User: The chemical problem at this site is that it asks for several things at once. Positive side chains sit near acidic ones, with small nonpolar residues, a tyrosine and glutamines between them. The target is lysozyme from Pasteurellaceae, and the binder is an antibody Fv. What does its surface need? The sequences:

Target, lysozyme: MKISEKGINHIIRDEGERLMAYQDIVGIWTIGVGHTGFVDGKPVARGMTITKEKSREILKVDLARFEKAVNANVKVPLTQNQFDALVSLAFNIGEGAFSRSTLVRKLNAGDYQGASQQFLVWKNAGGKVSQGLLNRRKREKALFDE

Starting antibody, heavy and light variable domains: VH: QVQLQESGPGLVAPSQSLSITCTVSGFSPTNYLDNWVRQPPGKGLEWLGMIDEDGFTLYNSALKSRLSISKDNSKSQVFLKMNSLHTDDTARYYCARTYLLALAYWGQGTTVTVSS VL: DIVLTQSPASLSASVGETVTITCRASGNIHNKLAWYQQKQGKSPQLLVYYASKLADGVPSRFSGSGSGTQYSLKINSLQPDDFGSYYCQHFYSLRTFGGGTKLEIK

Backbone model:
């Protein structure tokens, strides 16, 4: 499966979109929807700008490995909304953490409702509950449950 | 074609433990779950729990404290253990394997009577 | 969690009749529902999965339908071999069987 435009819009809302390069909290140059590294072979750096269309193109490329992670690890039928929610989660927590999660194990056992509740466990930053992460998890859970 | 056979003790005393073995033979598609289901005499079916290929288990919430499901993949066997038996645990016990999450393959079941 | 209420609990019908058995879920199960037939003294057998898909070898006079919280099994033109008990089961939040429907010959 592939992420839908609805799913992409959910990710952009949750991640934010910046069309001018900025430094994140640890000083890494970032642009678009959480994108680091290179744009068209040029390193992301001070003064770089991109169009909204370019930002969305970069995001679709960046999401490909998380789509692959969901497709490879989830062995039960998903609705498009469920798939989109899982890609959003994997994008945020990483494909390794996603693939080893209790969420995926419950989902593969046919416990969709138990898997839905497992979104809420991914709420910590720096050993503390992040209200921002919890709110994002609630939105992802709501999309999964639609 | 997948075949399942339950083997159990027949008669067990109250307060003791029940152990049942499900032996699976034949070819099965990947991504299956092995399940335990029981049926008291004259009553309906009750799902007890399941185990996946890797040993992950889920249980009926009402019975979870008394149940343990395990497996030995090298022998193609799945095990049910139930502790602290009551006479109400008298039932026919089935193992069943999923195909596409539905219980497609069933054993014949084994009757367990809990009595003094 | 999700409880299935099966109705009727028992049903008498004649060969050749059409019958419908219903299964109501206490919450949305997203078509993750199966139907099983159990003849007296035998193991259950899968009839329908994902609410409407017939298992291999099941006669086309059986059909499943429904969505959300309401599901049905329809048996057209009853045959002598169709009498027995019928169970619905969901597999959306763990697994739960309905209470069963006993189908008897009139």
């Amino acid at each position: 499966m592939k992420i839908s435009e609805k799913g992409i819009n959910h990710i952009i809302r949750d991640e934010g979109e910046r069309l001018m390069a900025y430094q994140d909290i640890v000083g890494i140059w970032t642009i678009g929807v959480g994108h680091t590294g290179f744009v068209d072979g040029k390193p992301v750096a001070r003064g770089m700008t991109i169009t909204k269309e370019k930002s969305r193109e970069i995001l679709k490329v960046d999401l490909a490995r998380f789509e692959k992670a969901v497709n490879a690890n989830v062995k039960v039928p998903l609705t498009q909304n469920q798939f989109d929610a899982l890609v959003s989660l994997a994008f945020n927590i990483g494909e390794g953490a996603f693939s080893r999660s209790t969420l995926v194990r419950k989902l593969n056992a046919g416990d969709y409702q138990g898997a839905s509740q497992q979104f809420l466990v991914w709420k910590n930053a720096g050993g503390k509950v992040s209200q921002g992460l919890l709110n994002r998890r609630k939105r992802e859970k709501a999309l999964f449950d639609e | 074609q997948v075949q399942l056979q339950e083997s159990g003790p027949g008669l067990v005393a109250p307060s003791q433990s029940l152990s049942i073995t499900c032996t699976v033979s034949g070819f099965s598609p990947t991504n299956y779950l092995d399940n335990w289901v029981r049926q008291p005499p004259g009553k309906g079916l009750e799902w007890l729990g399941m185990i996946d290929e890797d040993g992950f288990t889920l249980y009926n919430s009402a019975l979870k404290s008394r149940l343990s499901i395990s497996k030995d993949n090298s022998k193609s066997q799945v095990f049910l253990k139930m502790n602290s038996l009551h006479t109400d645990d008298t039932a026919r016990y089935y193992c069943a394997r999923t195909y596409l999450l539905a219980l497609a393959y069933w054993g014949q079941g084994t009757t367990v009577t809990v009595s003094s | 969690d999700i409880v299935l209420t099966q109705s009727p609990a028992s049903l008498s019908a004649s060969v050749g009749e059409t019958v419908t058995i219903t299964c109501r879920a206490s919450g949305n199960i997203h078509n993750k529902l199966a139907w099983y037939q159990q003849k007296q003294g035998k193991s259950p057998q899968l009839l329908v999965y994902y609410a409407s898909k017939l298992a291999d070898g099941v006669p086309s006079r059986f059909s499943g339908s429904g969505s959300g919280t309401q599901y049905s099994l329809k048996i057209n033109s009853l045959q002598p071999d169709d009498f027995g008990s019928y169970y619905c089961q969901h597999f959306y939040s763990l697994r739960t069987f309905g209470g069963g429907t006993k189908l008897e010959i009139k």

Advisor: Everything here, structures and binding effects alike, is computed; nothing has been measured. Numbering runs sequentially along each chain. I mark binder residues heavy or light; a bare residue name belongs to lysozyme.

In the starting model, heavy D52 forms a salt bridge with R105, heavy F56 packs on R105 and K106, and heavy L33 and M50 cover A109. Heavy L101 lies on V76 and G110. On the light chain, Y50 covers P77, while Y92 packs on Y112 and Q113 and pairs with them backbone to backbone.

User: Round one is heavy M50->L/light H30->K. I'd be grateful to learn whether this variant is expected to keep, gain or lose binding.

Advisor: It is likely to gain binding, so both changes enter the reference. Heavy M50, in CDR-H2, packs on A109; L50 only grazes it, though heavy F56 now packs there too. Light H30, in CDR-L1, has marginal contact with D145 and E146, whereas the K30 side chain hydrogen-bonds to their backbones. A positive lysine probably suits that acidic corner, but the changes came together, so neither earns sole credit.

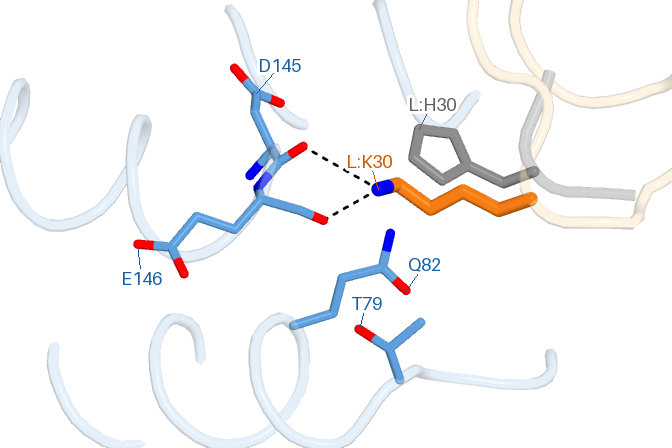
Light H30->K with lysozyme's T79, Q82, D145 and E146; the old side chain is gray, the new one orange and the target blue. The close-ups each come from a single predicted structure, whose polar contacts are dashed; only those that persist from model to model count as bonds in the text.

User: I'm deciding whether to order heavy N31->P/heavy F56->Y/light K32->Y. Does it bind better or worse than the reference?

Advisor: Worse; predicted binding drops sharply, and the reference stands. In CDR-H1, heavy N31 packs on K75 and its side chain hydrogen-bonds to K75's backbone; P31 keeps only the packing. Heavy Y56 retains F56's packing and adds a hydrogen bond to K106. Light Y32, in CDR-L1, still packs on Y112 and gains a bond to Q82. Elsewhere, light K30 loses its bond to E146 and light L94's backbone loses D111. Those losses may contribute, but the contacts don't explain so large a fall.

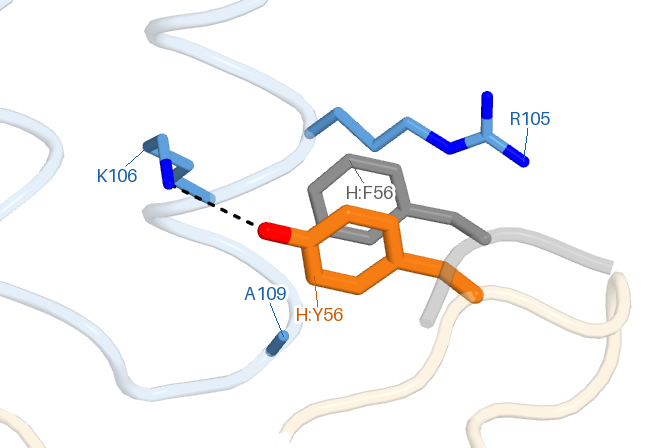
Heavy F56->Y with lysozyme's R105, K106 and A109.

User: Next, heavy N31->F/heavy D54->E/heavy L100->K. Does this variant bind more tightly than the reference?

Advisor: Yes, it is predicted to bind more tightly, and all three changes carry forward. Heavy F31 swaps N31's hydrogen bond for packing across K75, V76 and N108. In CDR-H2, D54 touches nothing steadily and E54 just reaches R105. In CDR-H3, position 100 has no steady contact before or after. Heavy L58 also settles on A109, and light K32 on P77. The larger, aromatic phenylalanine plausibly covers more surface than asparagine, though no variant isolates it.

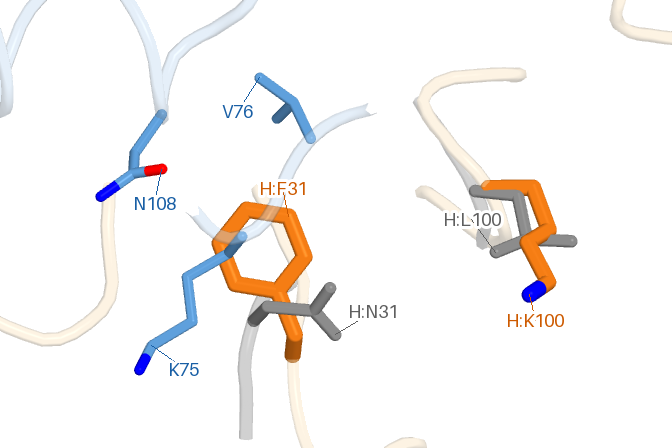
Heavy N31->F and heavy L100->K with lysozyme's K75, V76 and N108.

User: Say what light Y50->I/light Y92->N/light L94->F does to the interaction.

Advisor: It is predicted to loosen it greatly, so the reference stays. Light Y50, in CDR-L2, packs on P77; I50 hardly meets it. Light Y92, in CDR-L3, hydrogen-bonds to Q82 and packs on Y112. N92 loses both, keeping only the backbone pairing with Y112 and Q113. At light 94, the backbone bond to D111 disappears. Light K32 also leaves P77, while heavy L101 gains Y112. Losing two aromatic rings probably hurts, but the shares can't be separated.

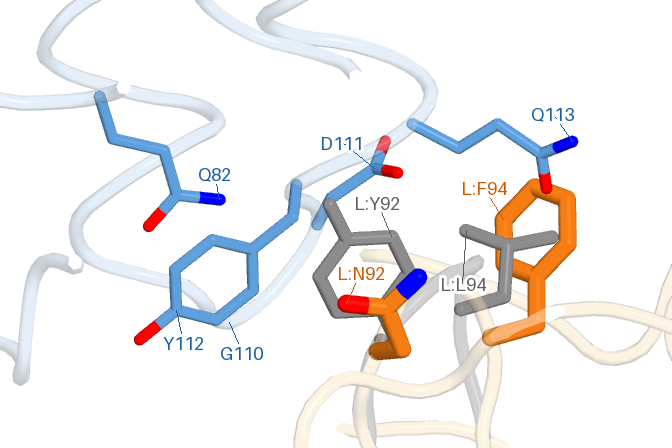
Light Y92->N and light L94->F with lysozyme's Q82, G110, D111, Y112 and Q113.

User: Where does heavy D52->Q/heavy L101->I/light Y92->R stand relative to the reference?

Advisor: Far behind it, by prediction, so nothing is adopted. In the reference, heavy D52 now only brushes R105, heavy L101 packs on V76 and G110, and light Y92 holds Q82 and Y112. The variant can't be placed reliably, so its new contacts are unknown. One plausible factor is that glutamine lacks the negative charge that aspartate offers R105.

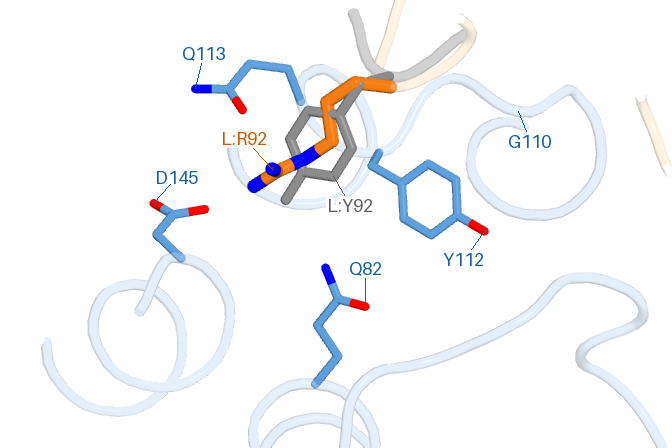
Light Y92->R laid onto the earlier design's pose, with lysozyme's Q82, G110, Y112, Q113 and D145.

User: Label heavy L50->R/heavy D52->E as gain, loss or neutral.

Advisor: Loss, and a large one, as predicted; the reference is unchanged. Both residues are in CDR-H2, where L50 grazes A109 and D52 grazes R105. No trustworthy pose emerges for the variant. E52 keeps the negative charge, so missing charge can't be the problem there. R50 brings a positive charge into a neighborhood that already has R105 and K106, which may repel it.

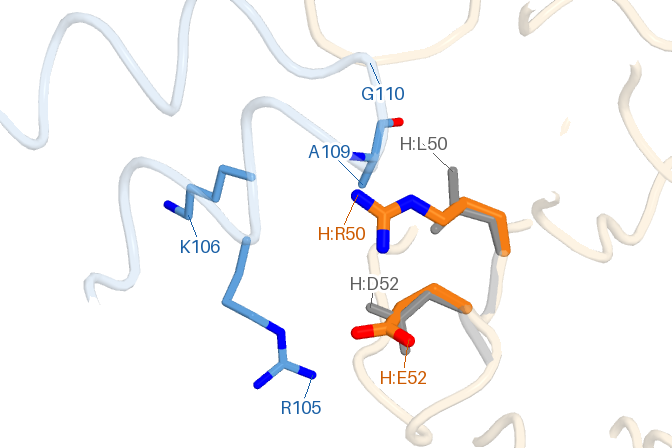
Heavy L50->R and heavy D52->E laid onto the earlier design's pose, with lysozyme's R105, K106, A109 and G110.

User: Is light Y92->H/light R95->E expected to keep, gain or lose binding?

Advisor: It is likely to lose binding, and heavily, so the reference holds. Both positions are in CDR-L3. Y92 bonds to Q82, packs on Y112 and pairs through its backbone with Y112 and Q113; R95 lightly touches A109. The model gives no dependable view of the replacements. Histidine's smaller ring may fill the space by Y112 less well, but R95->E reverses a charge in the same variant, so the cause stays open.

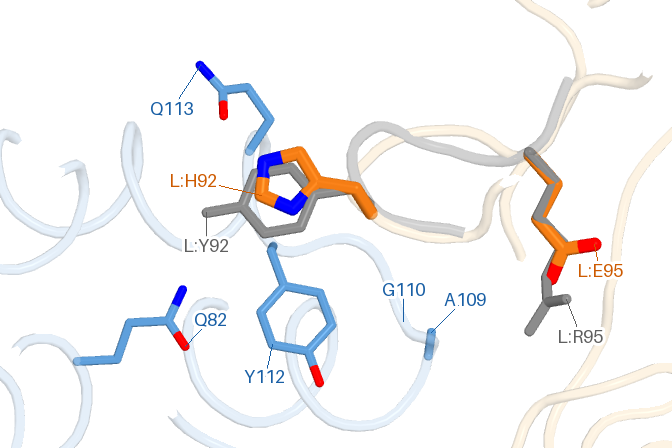
Light Y92->H and light R95->E laid onto the earlier design's pose, with lysozyme's Q82, A109, G110, Y112 and Q113.

User: Should I order heavy L58->F/light L94->F? Is it better or worse than the reference?

Advisor: Neither; predicted binding is about the same, and the reference is kept. Heavy L58, in CDR-H2, packs on A109 and D111; F58 keeps A109 but trades D111 for R105. Light F94 packs on D111, and its backbone now pairs with G110 instead of bonding to D111. Heavy F56 gives up K106 and A109. Gains and losses seem to offset. Since light L94->F is tolerated here, the round-four drop more likely came from the other two changes.

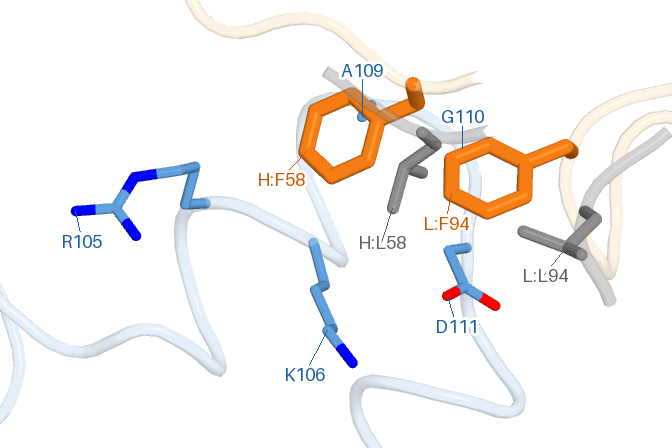
Heavy L58->F and light L94->F with lysozyme's R105, K106, A109, G110 and D111.

User: Does heavy L33->E/light Y92->K/light R95->V bind more tightly than the reference?

Advisor: No; binding is predicted to be much weaker, and the reference remains. Heavy L33, in CDR-H1, packs on A109, light Y92 holds Q82 and Y112, and light R95 skims A109. The variant's arrangement is too uncertain to read. A charged glutamate is probably a poor partner for nonpolar A109, but the light-chain changes could matter as much.

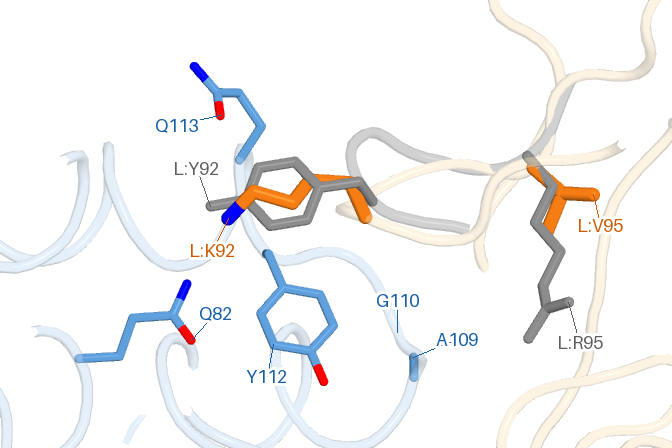
Light Y92->K and light R95->V laid onto the earlier design's pose, with lysozyme's Q82, A109, G110, Y112 and Q113.

User: Say what heavy L33->Y/heavy L50->K does to the interaction.

Advisor: The prediction is that it loosens the interaction badly; neither change is kept. L33 packs on A109 and L50 lies at its edge. There is no reliable model of the new contacts. Lysine, like arginine in round six, adds positive charge near R105 and K106, a plausible handicap. Tyrosine at 33 is also bulkier than leucine, and the two effects can't be told apart.

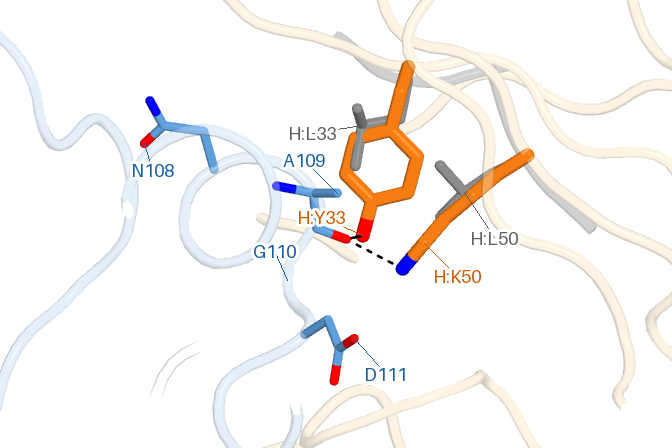
Heavy L33->Y and heavy L50->K with lysozyme's N108, A109, G110 and D111.

User: Where does heavy E54->W/light F91->V/light Y92->K stand?

Advisor: Well behind the reference, which is predicted to remain the stronger binder. Heavy E54 barely meets R105, and light F91, in CDR-L3, barely meets G110 and Y112. Light Y92 has far more to lose: its bond to Q82 and its packing on Y112. The variant's pose is unresolved. Lysine has no aromatic ring to offer Y112, which may be part of the trouble.

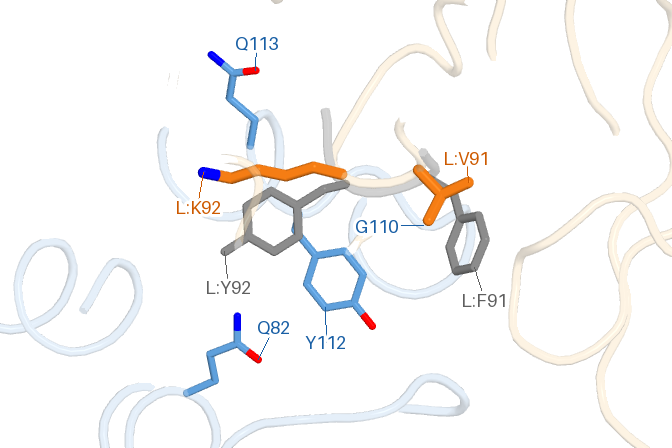
Light F91->V and light Y92->K with lysozyme's Q82, G110, Y112 and Q113.

User: Label heavy F56->Y/heavy L101->F/light Y92->F: gain, loss or neutral?

Advisor: Loss, predicted to be large, with the reference unchanged. Heavy F56 packs on R105, K106 and A109, and heavy L101 on V76 and G110. The new contacts can't be modelled with confidence. At light 92, phenylalanine keeps the ring but has no hydroxyl, so its side chain cannot hydrogen-bond to Q82. That may matter, yet heavy F56->Y also appeared in round two's poor variant, so blame can't be assigned.

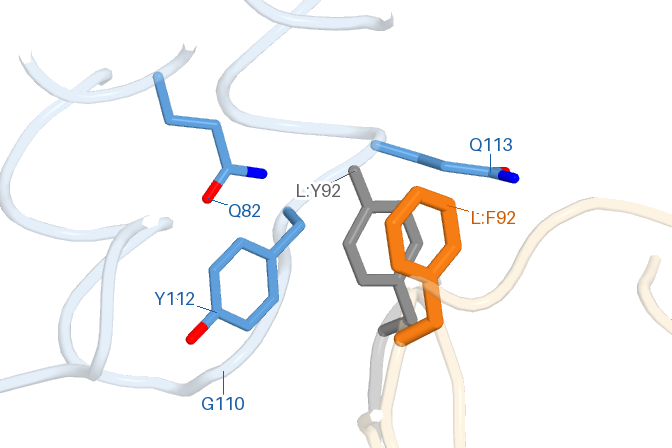
Light Y92->F with lysozyme's Q82, G110, Y112 and Q113.

User: Is heavy D52->W/light Y50->W/light Y92->M expected to keep, gain or lose binding?

Advisor: It is likely to lose a great deal of binding, so the reference stays. This variant does have readable contacts. Heavy W52 moves from R105 to pack on N108, and light W50 still packs on P77. Light M92 keeps the backbone pairing and the packing on Y112 but loses Q82. Heavy L101 gains Y112, while light K32 leaves P77. The missing Q82 bond and the lost negative charge at heavy 52 are both plausible causes.

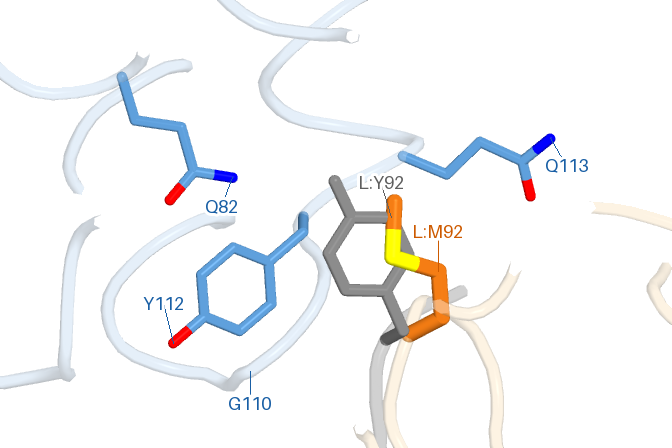
Light Y92->M with lysozyme's Q82, G110, Y112 and Q113.

User: I'm weighing heavy L33->H/light S93->E/light L94->D. Better or worse?

Advisor: Worse; predicted binding falls steeply, and the reference survives. Heavy L33 packs on A109, light S93 packs on Q113, and light L94's backbone bonds to D111. The replacements have no settled pose. Two new acidic side chains near D111 probably invite repulsion, though heavy L33->H may add its own cost.

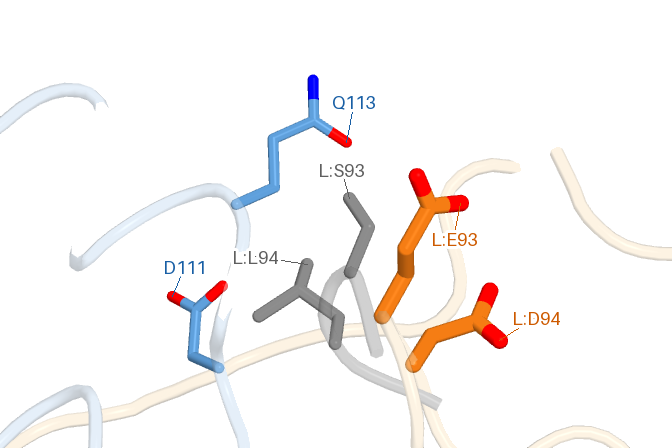
Light S93->E and light L94->D with lysozyme's D111 and Q113.

User: Does heavy Y99->F/light F91->L/light S93->G bind more tightly than the reference?

Advisor: Yes, tighter binding is predicted, and all three changes join the reference. Heavy 99, in CDR-H3, has no steady contact either way, and light L91 brushes G110 and Y112 just as F91 did. Light G93 gives up S93's packing on Q113 but pairs backbone to backbone with G110. Light R95's side chain now hydrogen-bonds to the backbones of A109 and G110, and light I2 packs on Q113. Glycine's small size may permit a closer approach, though the changes weren't separated.

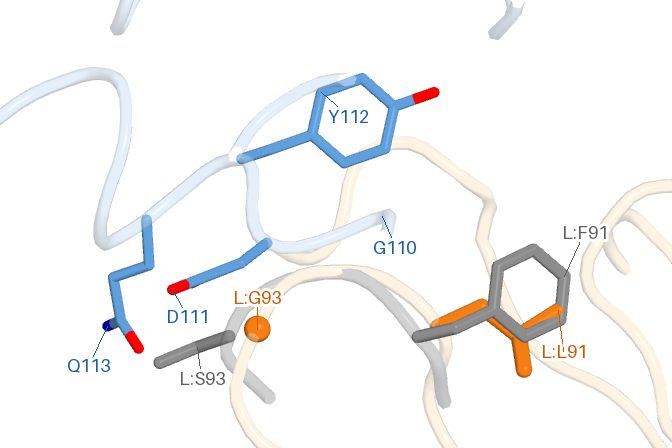
Light F91->L and light S93->G with lysozyme's G110, D111, Y112 and Q113.

User: Say what heavy L33->I/heavy L101->A/light L94->F does to the interaction.

Advisor: It is predicted to loosen it severely, so none of it is adopted. Heavy L33 packs on A109, and heavy L101 now covers V76, G110 and Y112; light L94 merely grazes D111. The variant yields no firm contacts to compare. Alanine is much smaller than leucine and probably leaves part of that surface uncovered, but heavy L33->I may also contribute.

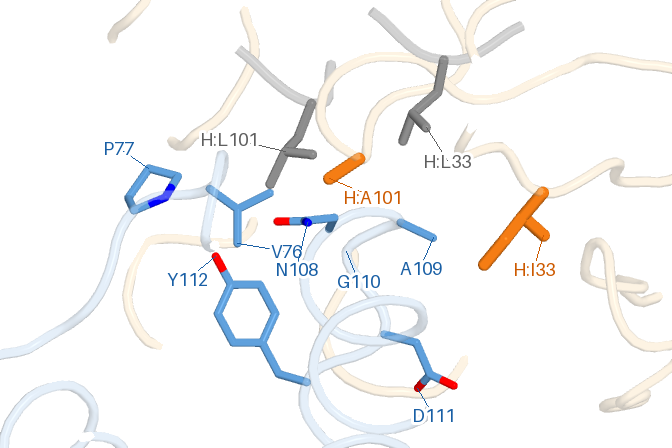
Heavy L33->I and heavy L101->A with lysozyme's V76, P77, N108, A109, G110, D111 and Y112.

User: And where does heavy L50->I/heavy L58->N/light Y92->D stand?

Advisor: Far behind the reference, by prediction. Heavy L50 grazes A109, heavy L58 packs on A109 and D111, and light Y92 holds Q82 and Y112. The new pose is too doubtful to interpret. Aspartate lacks tyrosine's ring, and asparagine is more polar than leucine; either could weaken the packing.

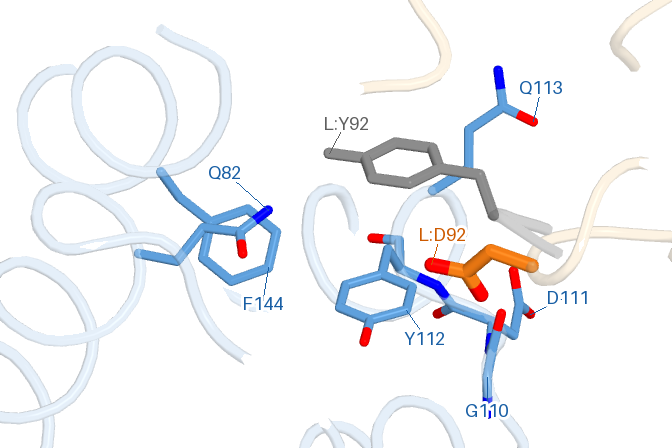
Light Y92->D laid onto the earlier design's pose, with lysozyme's Q82, G110, D111, Y112, Q113 and F144.

User: So which design finishes on top?

Advisor: The round-fifteen design, predicted to bind far better than the start. It carries heavy N31->F/M50->L/D54->E/Y99->F/L100->K and light H30->K/F91->L/S93->G.

Best design, heavy and light variable domains: VH: QVQLQESGPGLVAPSQSLSITCTVSGFSPTFYLDNWVRQPPGKGLEWLGLIDEEGFTLYNSALKSRLSISKDNSKSQVFLKMNSLHTDDTARYYCARTFKLALAYWGQGTTVTVSS VL: DIVLTQSPASLSASVGETVTITCRASGNIKNKLAWYQQKQGKSPQLLVYYASKLADGVPSRFSGSGSGTQYSLKINSLQPDDFGSYYCQHLYGLRTFGGGTKLEIK

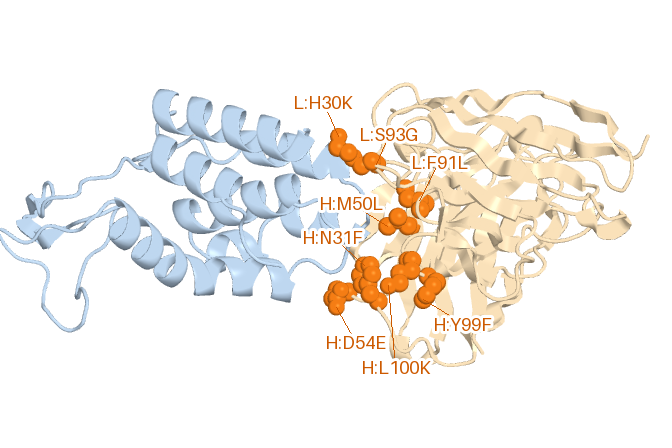
The whole final complex, with lysozyme pale blue, the antibody pale orange and the side chains that differ from the start as orange spheres.

User: What does this target want from a binder?

Advisor: The predictions favor a tyrosine at light 92, which combines a ring on Y112, a hydrogen bond to Q82 and backbone pairing with Y112 and Q113. Every replacement tried there came with a large predicted loss, though always alongside other changes.

They also favor leucine at heavy 33 and 101, covering A109 and the V76/G110/Y112 surface. Polar, larger, smaller and even similar nonpolar replacements all appeared in poor variants, again never alone. Heavy 58 is more forgiving: phenylalanine held level, while asparagine was in a losing set.

For charge, keep an acid at heavy 52 facing R105, preferably aspartate, since glutamate also fell in company. Lysine at light 30 suits the D145/E146 corner. Avoid positive charge at heavy 50, where leucine is the safest choice seen, and avoid acids at light 93 and 94 near D111.

Phenylalanine serves well at heavy 31 and 56, and tyrosine at light 50 covers P77. At light 93, small glycine accompanies a backbone pairing with G110, with arginine at light 95 bonding alongside. Most of these changes were tested in groups, so each lesson is a well-supported guess to test singly.